Researcher: The target is the archaeal cell division protein SepF: MQKESEKTIYLKAYPIKSYEEVKKVKDDVQAGNIVIIRFTPLVKKSLDELSKSVEELYKFVMSTGGDIARLGEDRIVITPPGIRIYREGGLKY

The starting nanobody, numbered sequentially like the target, is: QVQLQESGGGLVQPGGSLRLSCAASGFTDDVTIMSWVRQAPGEGREWVSSIFIRSGRIYYDDSVKGRFTIARDNVKNTLYLLMDSLKSDDTAVYYCTTVLLYDGRIHLPIVWGQGTQVTVSS

This is the structural model for those sequences.
């Protein structure tokens, strides 16, 4: 009766408008989702809040085993454990 | 490391114009956003304008839109704020700032200049 094997992993993309919204980002990633945040509203509000928010998300992924990377100039992608962001680091083409 | 020095502030009458400059040294490819932020006496810091270095996208606070122009000289690594139609409410210390984003390691050091005073009075 219960379909426990059916679980949707969402890719959630949304702006972050304040430091307080970092909790929502962490909750979404902890639920197993990939989150892409657009941080332009924080640049407009407070560069100190932007710095604080990104540092907190960095510490969060270090503690959970997820991943975090810049996506373009105004977005950051955050992933749960088991989903890595591919990087062409260390090797020349 | 990035260092910023603002200049061009001063005393101006309402309706007047000023051009602020921000000389940047130690500029690297990690610098992602350059911004102008202002602080009036007894108030918190207020974002004015930003330019995204790679794309050239520009944003303004609604209170300055149409009056202020942010511009960048890539050769001299200098950020400008061209201020027209100045009002008494524009009186503040104006700061230049950068945001650095490292692609392989997320670390957002924000670098600030020392500020330049703009005073608009009749």
């Amino acid at each position: 009766m219960q379909k426990e094997s059916e679980k949707t992993i969402y890719l959630k993309a949304y702006p972050i408008k304040s430091y307080e919204e970092v909790k929502k980002v962490k909750d979404d990633v902890q639920a197993g989702n990939i989150v892409i945040i657009r941080f332009t509203p924080l640049v407009k509000k407070s560069l100190d809040e932007l710095s604080k928010s990104v540092e907190e998300l960095y510490k969060f992924v270090m503690s959970t085993g997820g991943d975090i990377a810049r996506l373009g100039e105004d977005r950051i992608v955050i992933t749960p454990p088991g989903i890595r962001i591919y990087r062409e680091g260390g090797l020349k083409y | 490391q990035v260092q910023l020095q603002e200049s061009g502030g001063g005393l101006v009458q309402p309706g007047g114009s000023l051009r602020l400059s921000c000389a940047a040294s130690g500029f690297t490819d990690d610098v992602t956003i350059m911004s102008w932020v202002r602080q009036a006496p007894g108030e918190g810091r207020e974002w004015v304008s930003s330019i995204f270095i790679r794309s050239g996208r520009i944003y303004y606070d609604d209170s300055v839109k149409g009056r202020f122009t942010i511009a960048r000289d890539n050769v001299k690594n200098t950020l400008y704020l061209l201020m027209d139609s100045l009002k008494s409410d524009d009186t503040a210390v104006y700061y230049c700032t950068t945001v650095l984003l490292y692609d392989g390691r997320i670390h957002l050091p924000i670098v600030w200049g020392q500020g330049t005073q703009v005073t608009v009075s009749s």

All structures and binding effects here come from computation, not measurement.

What happens with binder mutations S55I and R105K? In CDR2, S55 shares a backbone hydrogen bond with target E73, and in CDR3, R105 rests against target Y58.

Modeller: Predicted affinity falls, so the starting nanobody remains the parent sequence. No reliable binding pose emerges to show which mutation is responsible.

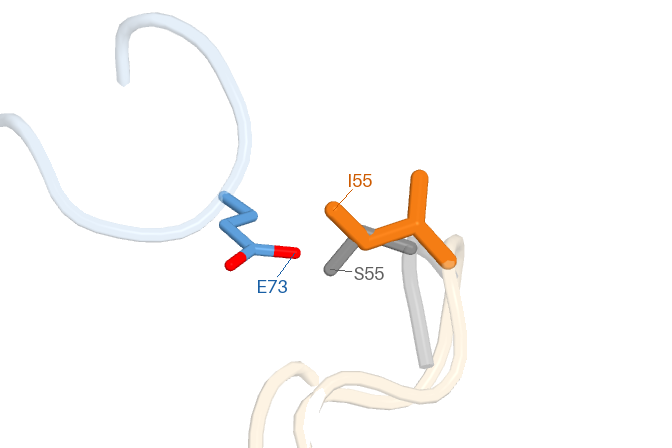
S55I beside target E73, with the old side chain gray, the new one orange and target residues blue. Dashes in these pictures mark polar contacts in a single prediction; a bond that most other predictions lack is treated as absent in the text.

Researcher: What about S35D with I110V? S35 in CDR1 grazes target V43 and L47, while I110 in CDR3 contacts target L47 and S51.

Modeller: This design underperforms in silico, and its placement is uncertain. An aspartate near that hydrophobic patch may be costly, though neither mutation is isolated.

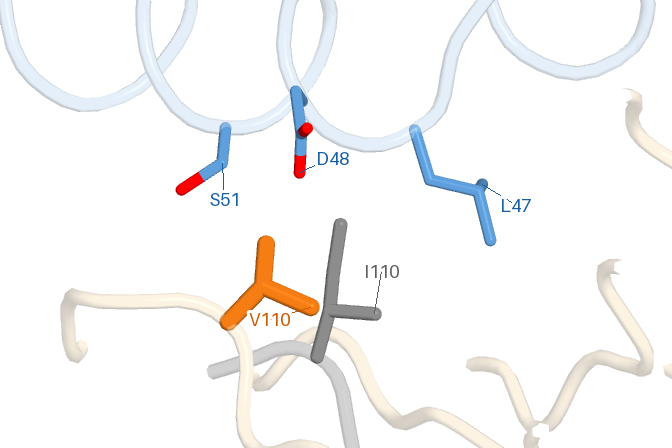
I110V with target L47, D48 and S51.

Researcher: And T32D with F52Y? T32 in CDR1 hydrogen-bonds to target R70, and F52 in CDR2 lies against the target's E73–D74 loop.

Modeller: The pair is computed to be unfavorable. Without a dependable pose, repulsion between the new aspartate and that acidic loop is only a guess.

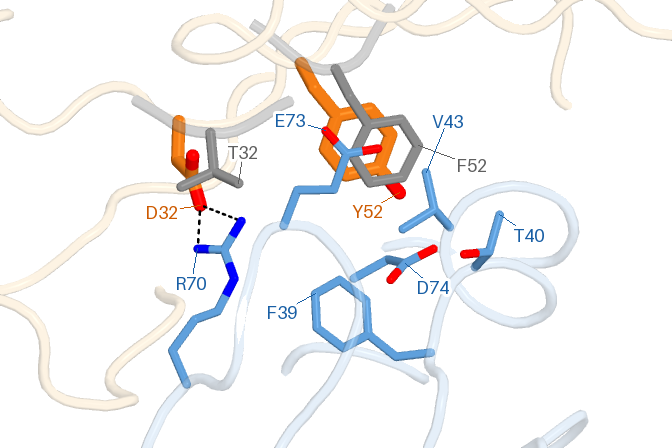
F52Y and T32D with target R70, E73 and D74.

Researcher: S50 in CDR2 only brushes target V43. What does S50L do?

Modeller: Predicted affinity hardly moves, and the mutation is not kept. Leucine meets target V43 and binder W112 reaches target L47, but losses elsewhere may offset this, including binder R45's salt bridge to target D48.

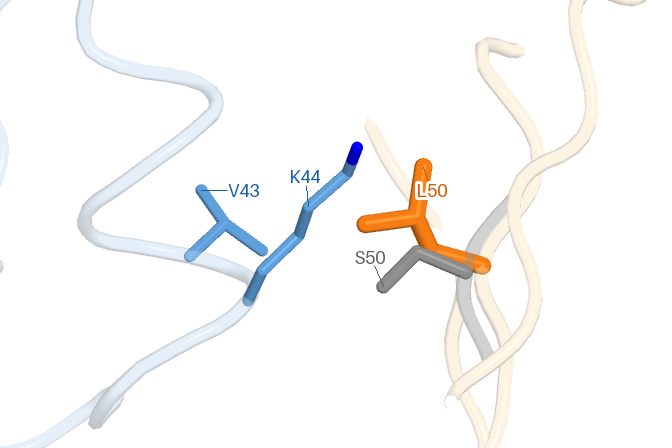
S50L with target V43 and K44.

Researcher: I33 in CDR1 sits against target V43. How does I33V fare?

Modeller: It comes out about level in the prediction, leaving the parent sequence unchanged. Valine scarcely reaches target V43, suggesting that the extra methyl group contributes little.

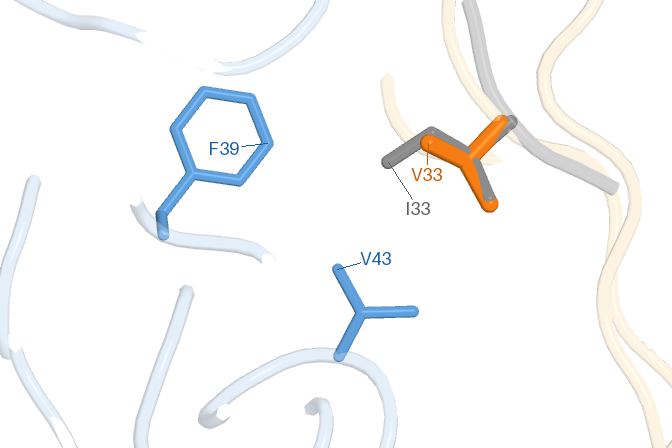
I33V with target F39 and V43.

Researcher: What of F52G and R57E in CDR2? F52 lies on the target's acidic loop, where R57 forms a salt bridge with target D74.

Modeller: The design comes out behind in the prediction, with no trustworthy pose. Removing the ring and pointing an acid toward an acid could both hurt.

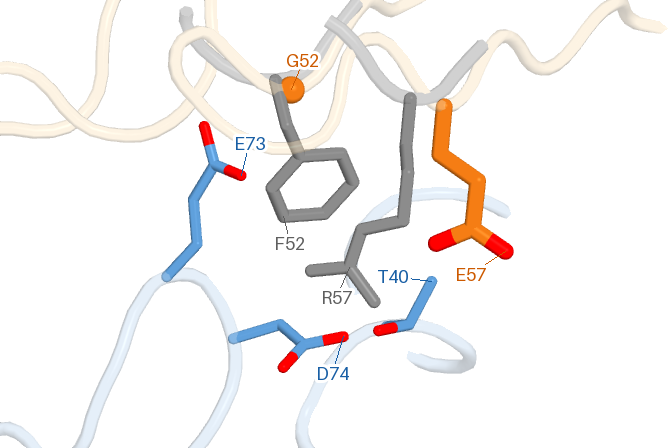
F52G and R57E with target T40, E73 and D74.

Researcher: G104 in CDR3 makes glancing contact with target R87. What follows from G104R?

Modeller: Predicted affinity rises, and this becomes the parent sequence. The contacts do not explain why: arginine finds no stable partner, and interactions with target D48, S51 and V54 are lost elsewhere.

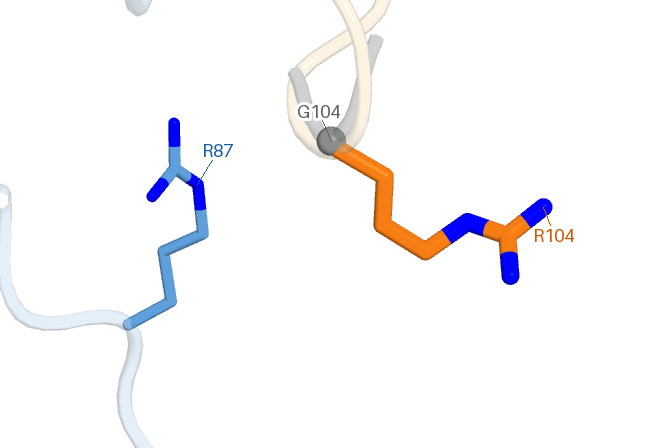
G104R with target R87.

Researcher: Suppose I33V and I110V come together. The isoleucines touch target V43 and L47, respectively.

Modeller: That design outperforms the parent sequence in silico and replaces it. Both valines keep those contacts, while binder V99 meets target L47, and binder L108 and W112 gain hydrogen bonds to target S51 and D48. Smaller side chains may let the surfaces settle together, though neither mutation can take sole credit.

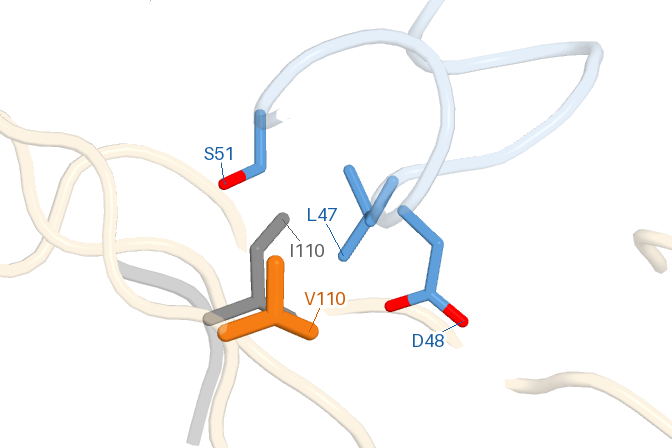
I110V with target L47, D48 and S51.

Researcher: How about R105P and I106L in CDR3? R105 leans on target Y58, and I106 on the target strand at I68, A69 and R70.

Modeller: The pair is computed to be favorable, and both are carried forward. Proline retains target Y58, while leucine keeps the strand contacts and adds target V54 and I76. Its shape may fit better between helix and strand, and proline may stiffen the loop. Binder T32 and R54 also gain hydrogen bonds to target E73.

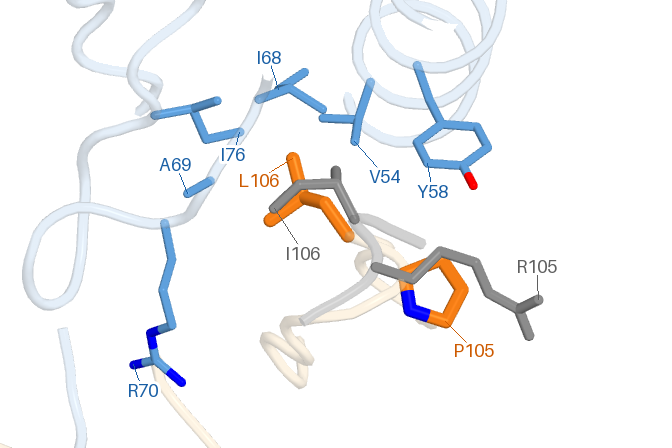
I106L and R105P with target V54, Y58, I68, A69, R70 and I76.

Researcher: And R54L with T97K? R54 in CDR2 touches target E73 and shares a backbone hydrogen bond with it. T97 in CDR3 contacts target L47.

Modeller: Predicted affinity falls sharply. The backbone bond survives and lysine even forms a salt bridge with target D48, but binder L106 loses target R70. Burying a charge beside target L47, or removing arginine from the acidic loop, may outweigh the new bridge.

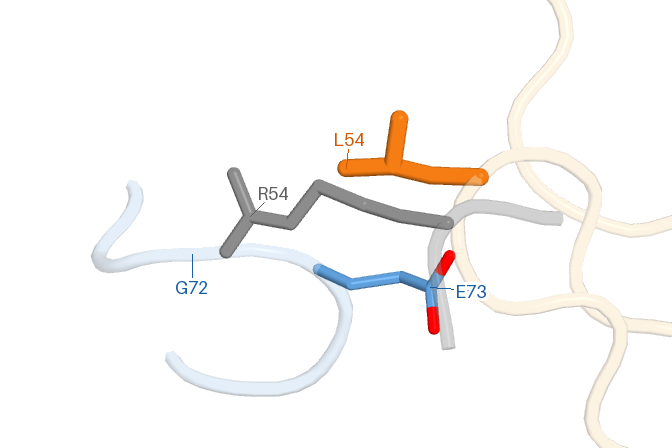
R54L with target G72 and E73.

Researcher: Binder T32 and S55 both hydrogen-bond to target E73. What do T32K and S55K bring?

Modeller: They are computed to be roughly neutral and are not kept. Binder K32 has no lasting contact, and K55 merely rests against target E73. A new salt bridge from binder D103 to target R70 may compensate for the lost hydrogen bonds.

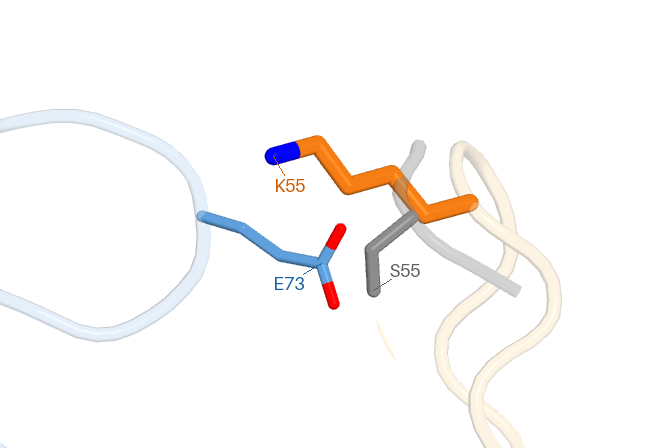
S55K with target E73.

Researcher: What about S50L with L101E? S50 skims target V43. L101 in CDR3 lies against target F39 and R70, with a backbone hydrogen bond to the latter.

Modeller: This comes out far behind in the prediction. Binder L50 meets target V43, and glutamate forms a salt bridge with target R70 but loses target F39 and the backbone bond. Since S50L alone is neutral in the starting nanobody, L101E is the likelier cause.

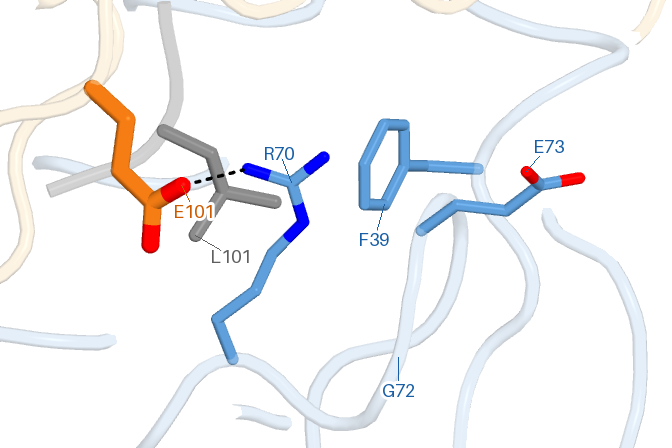
L101E with target F39, R70, G72 and E73.

Researcher: And T32V with P109E? T32 hydrogen-bonds to the backbone of target E73, while P109 in CDR3 has no regular partner.

Modeller: The design comes out ahead in the prediction and becomes the parent sequence. Valine nestles against target F39 and E73, and binder L101 gains target I76, although binder L106 loses target V54. Better hydrophobic packing is plausible, but the glutamate could contribute indirectly despite making no lasting contact.

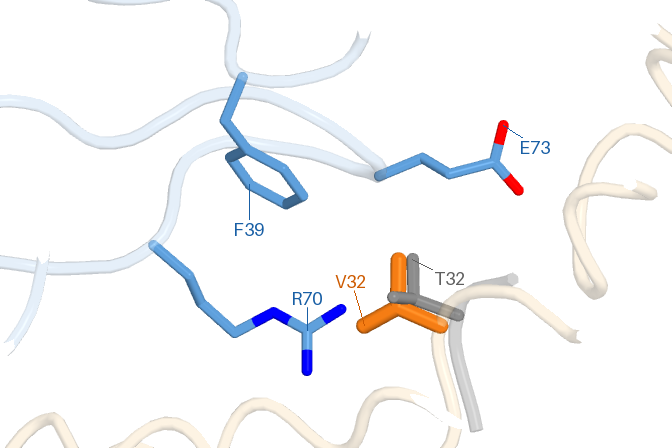
T32V with target F39, R70 and E73.

Researcher: How do R57N and R104Y fare? R57 forms salt bridges with target E73 and D74, and R104 now lies against the similarly charged target R87.

Modeller: Predicted affinity is about unchanged, so the parent sequence stays. Asparagine loses the bridges, while tyrosine reaches target L91, K92 and Y93. A loss and a gain may be cancelling.

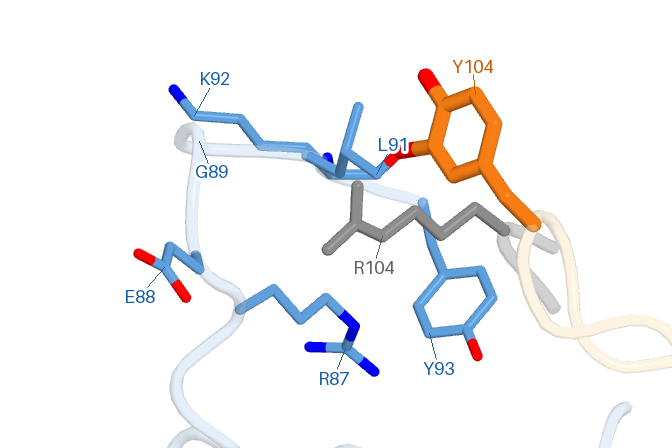
R104Y with target R87, L91, K92 and Y93.

Researcher: Binder V33 contacts target V43, and binder P105 contacts target Y58. What about V33W with P105M?

Modeller: The design underperforms badly in silico and has no credible pose. Tryptophan may crowd a site that accepts valine or isoleucine, and losing proline may loosen CDR3.

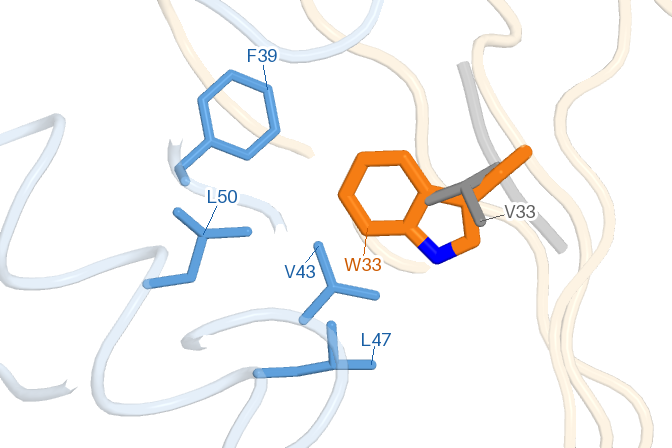
V33W with target F39, V43, L47 and L50.

Researcher: And F52N with S55W? F52 touches target T40, E73 and D74, while S55 hydrogen-bonds to target E73.

Modeller: Predicted affinity falls. Both new residues touch and hydrogen-bond to target E73, but the ring's broader contact disappears along with binder R57's salt bridges, which probably explains the loss.

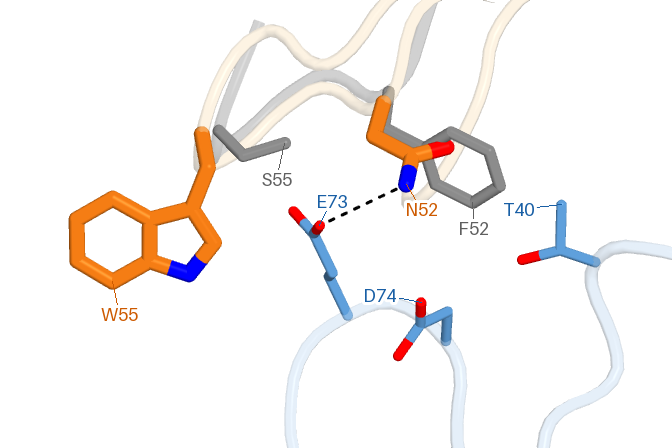
F52N and S55W with target T40, E73 and D74.

Researcher: What of S55R with L101D? S55 bonds to target E73, and L101 contacts target F39, R70 and I76.

Modeller: They are computed to be strongly unfavorable. Arginine forms a salt bridge with target E73 and aspartate with target R70, yet position 101 loses its backbone bond and target F39 and I76. As with L101E, charge pairing seems a poor substitute for leucine's packing, though S55R may share the blame.

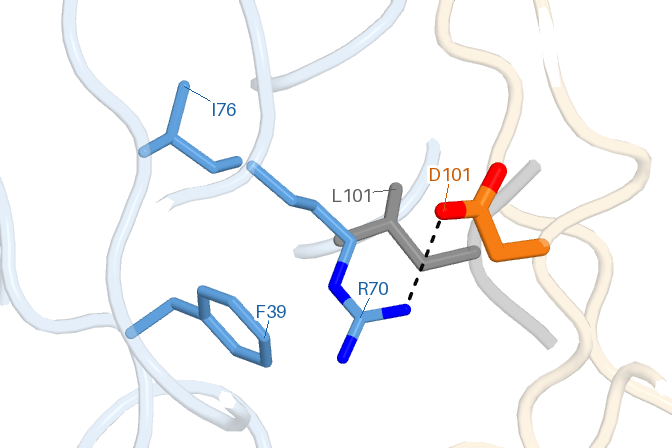
L101D with target F39, R70 and I76.

Researcher: Which design is best overall?

Modeller: The one carrying T32V, I33V, G104R, R105P, I106L, P109E and I110V comes out far ahead of the start in the prediction, with a confidently modelled interface. Its sequence is: QVQLQESGGGLVQPGGSLRLSCAASGFTDDVVVMSWVRQAPGEGREWVSSIFIRSGRIYYDDSVKGRFTIARDNVKNTLYLLMDSLKSDDTAVYYCTTVLLYDRPLHLEVVWGQGTQVTVSS

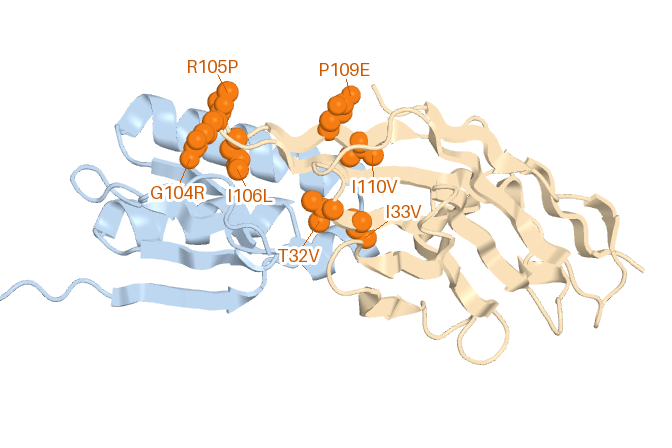
The final complex, with the target pale blue, the binder pale orange and mutated side chains as orange spheres.

Researcher: So what does SepF want from a binder?

Modeller: The predictions favor modestly sized hydrophobic side chains across its helices and strands. Binder L101 and L106 cover the region around target F39, I68, R70 and I76, binder L108 lies along target L50 to V54, and binder P105 meets target Y58. Valines at binder positions 32, 33 and 110 suit target F39, V43 and L47. At the target's acidic E73–D74 loop, the predictions favor keeping the binder's aromatic F52, hydrogen-bonding S55 and positive R54 and R57.

They disfavor acids at binder position 101 most clearly. Designs with lysine at 97 or tryptophan at 33 also fare poorly, though each carries another mutation. Avoid trading hydrophobic packing for a salt bridge.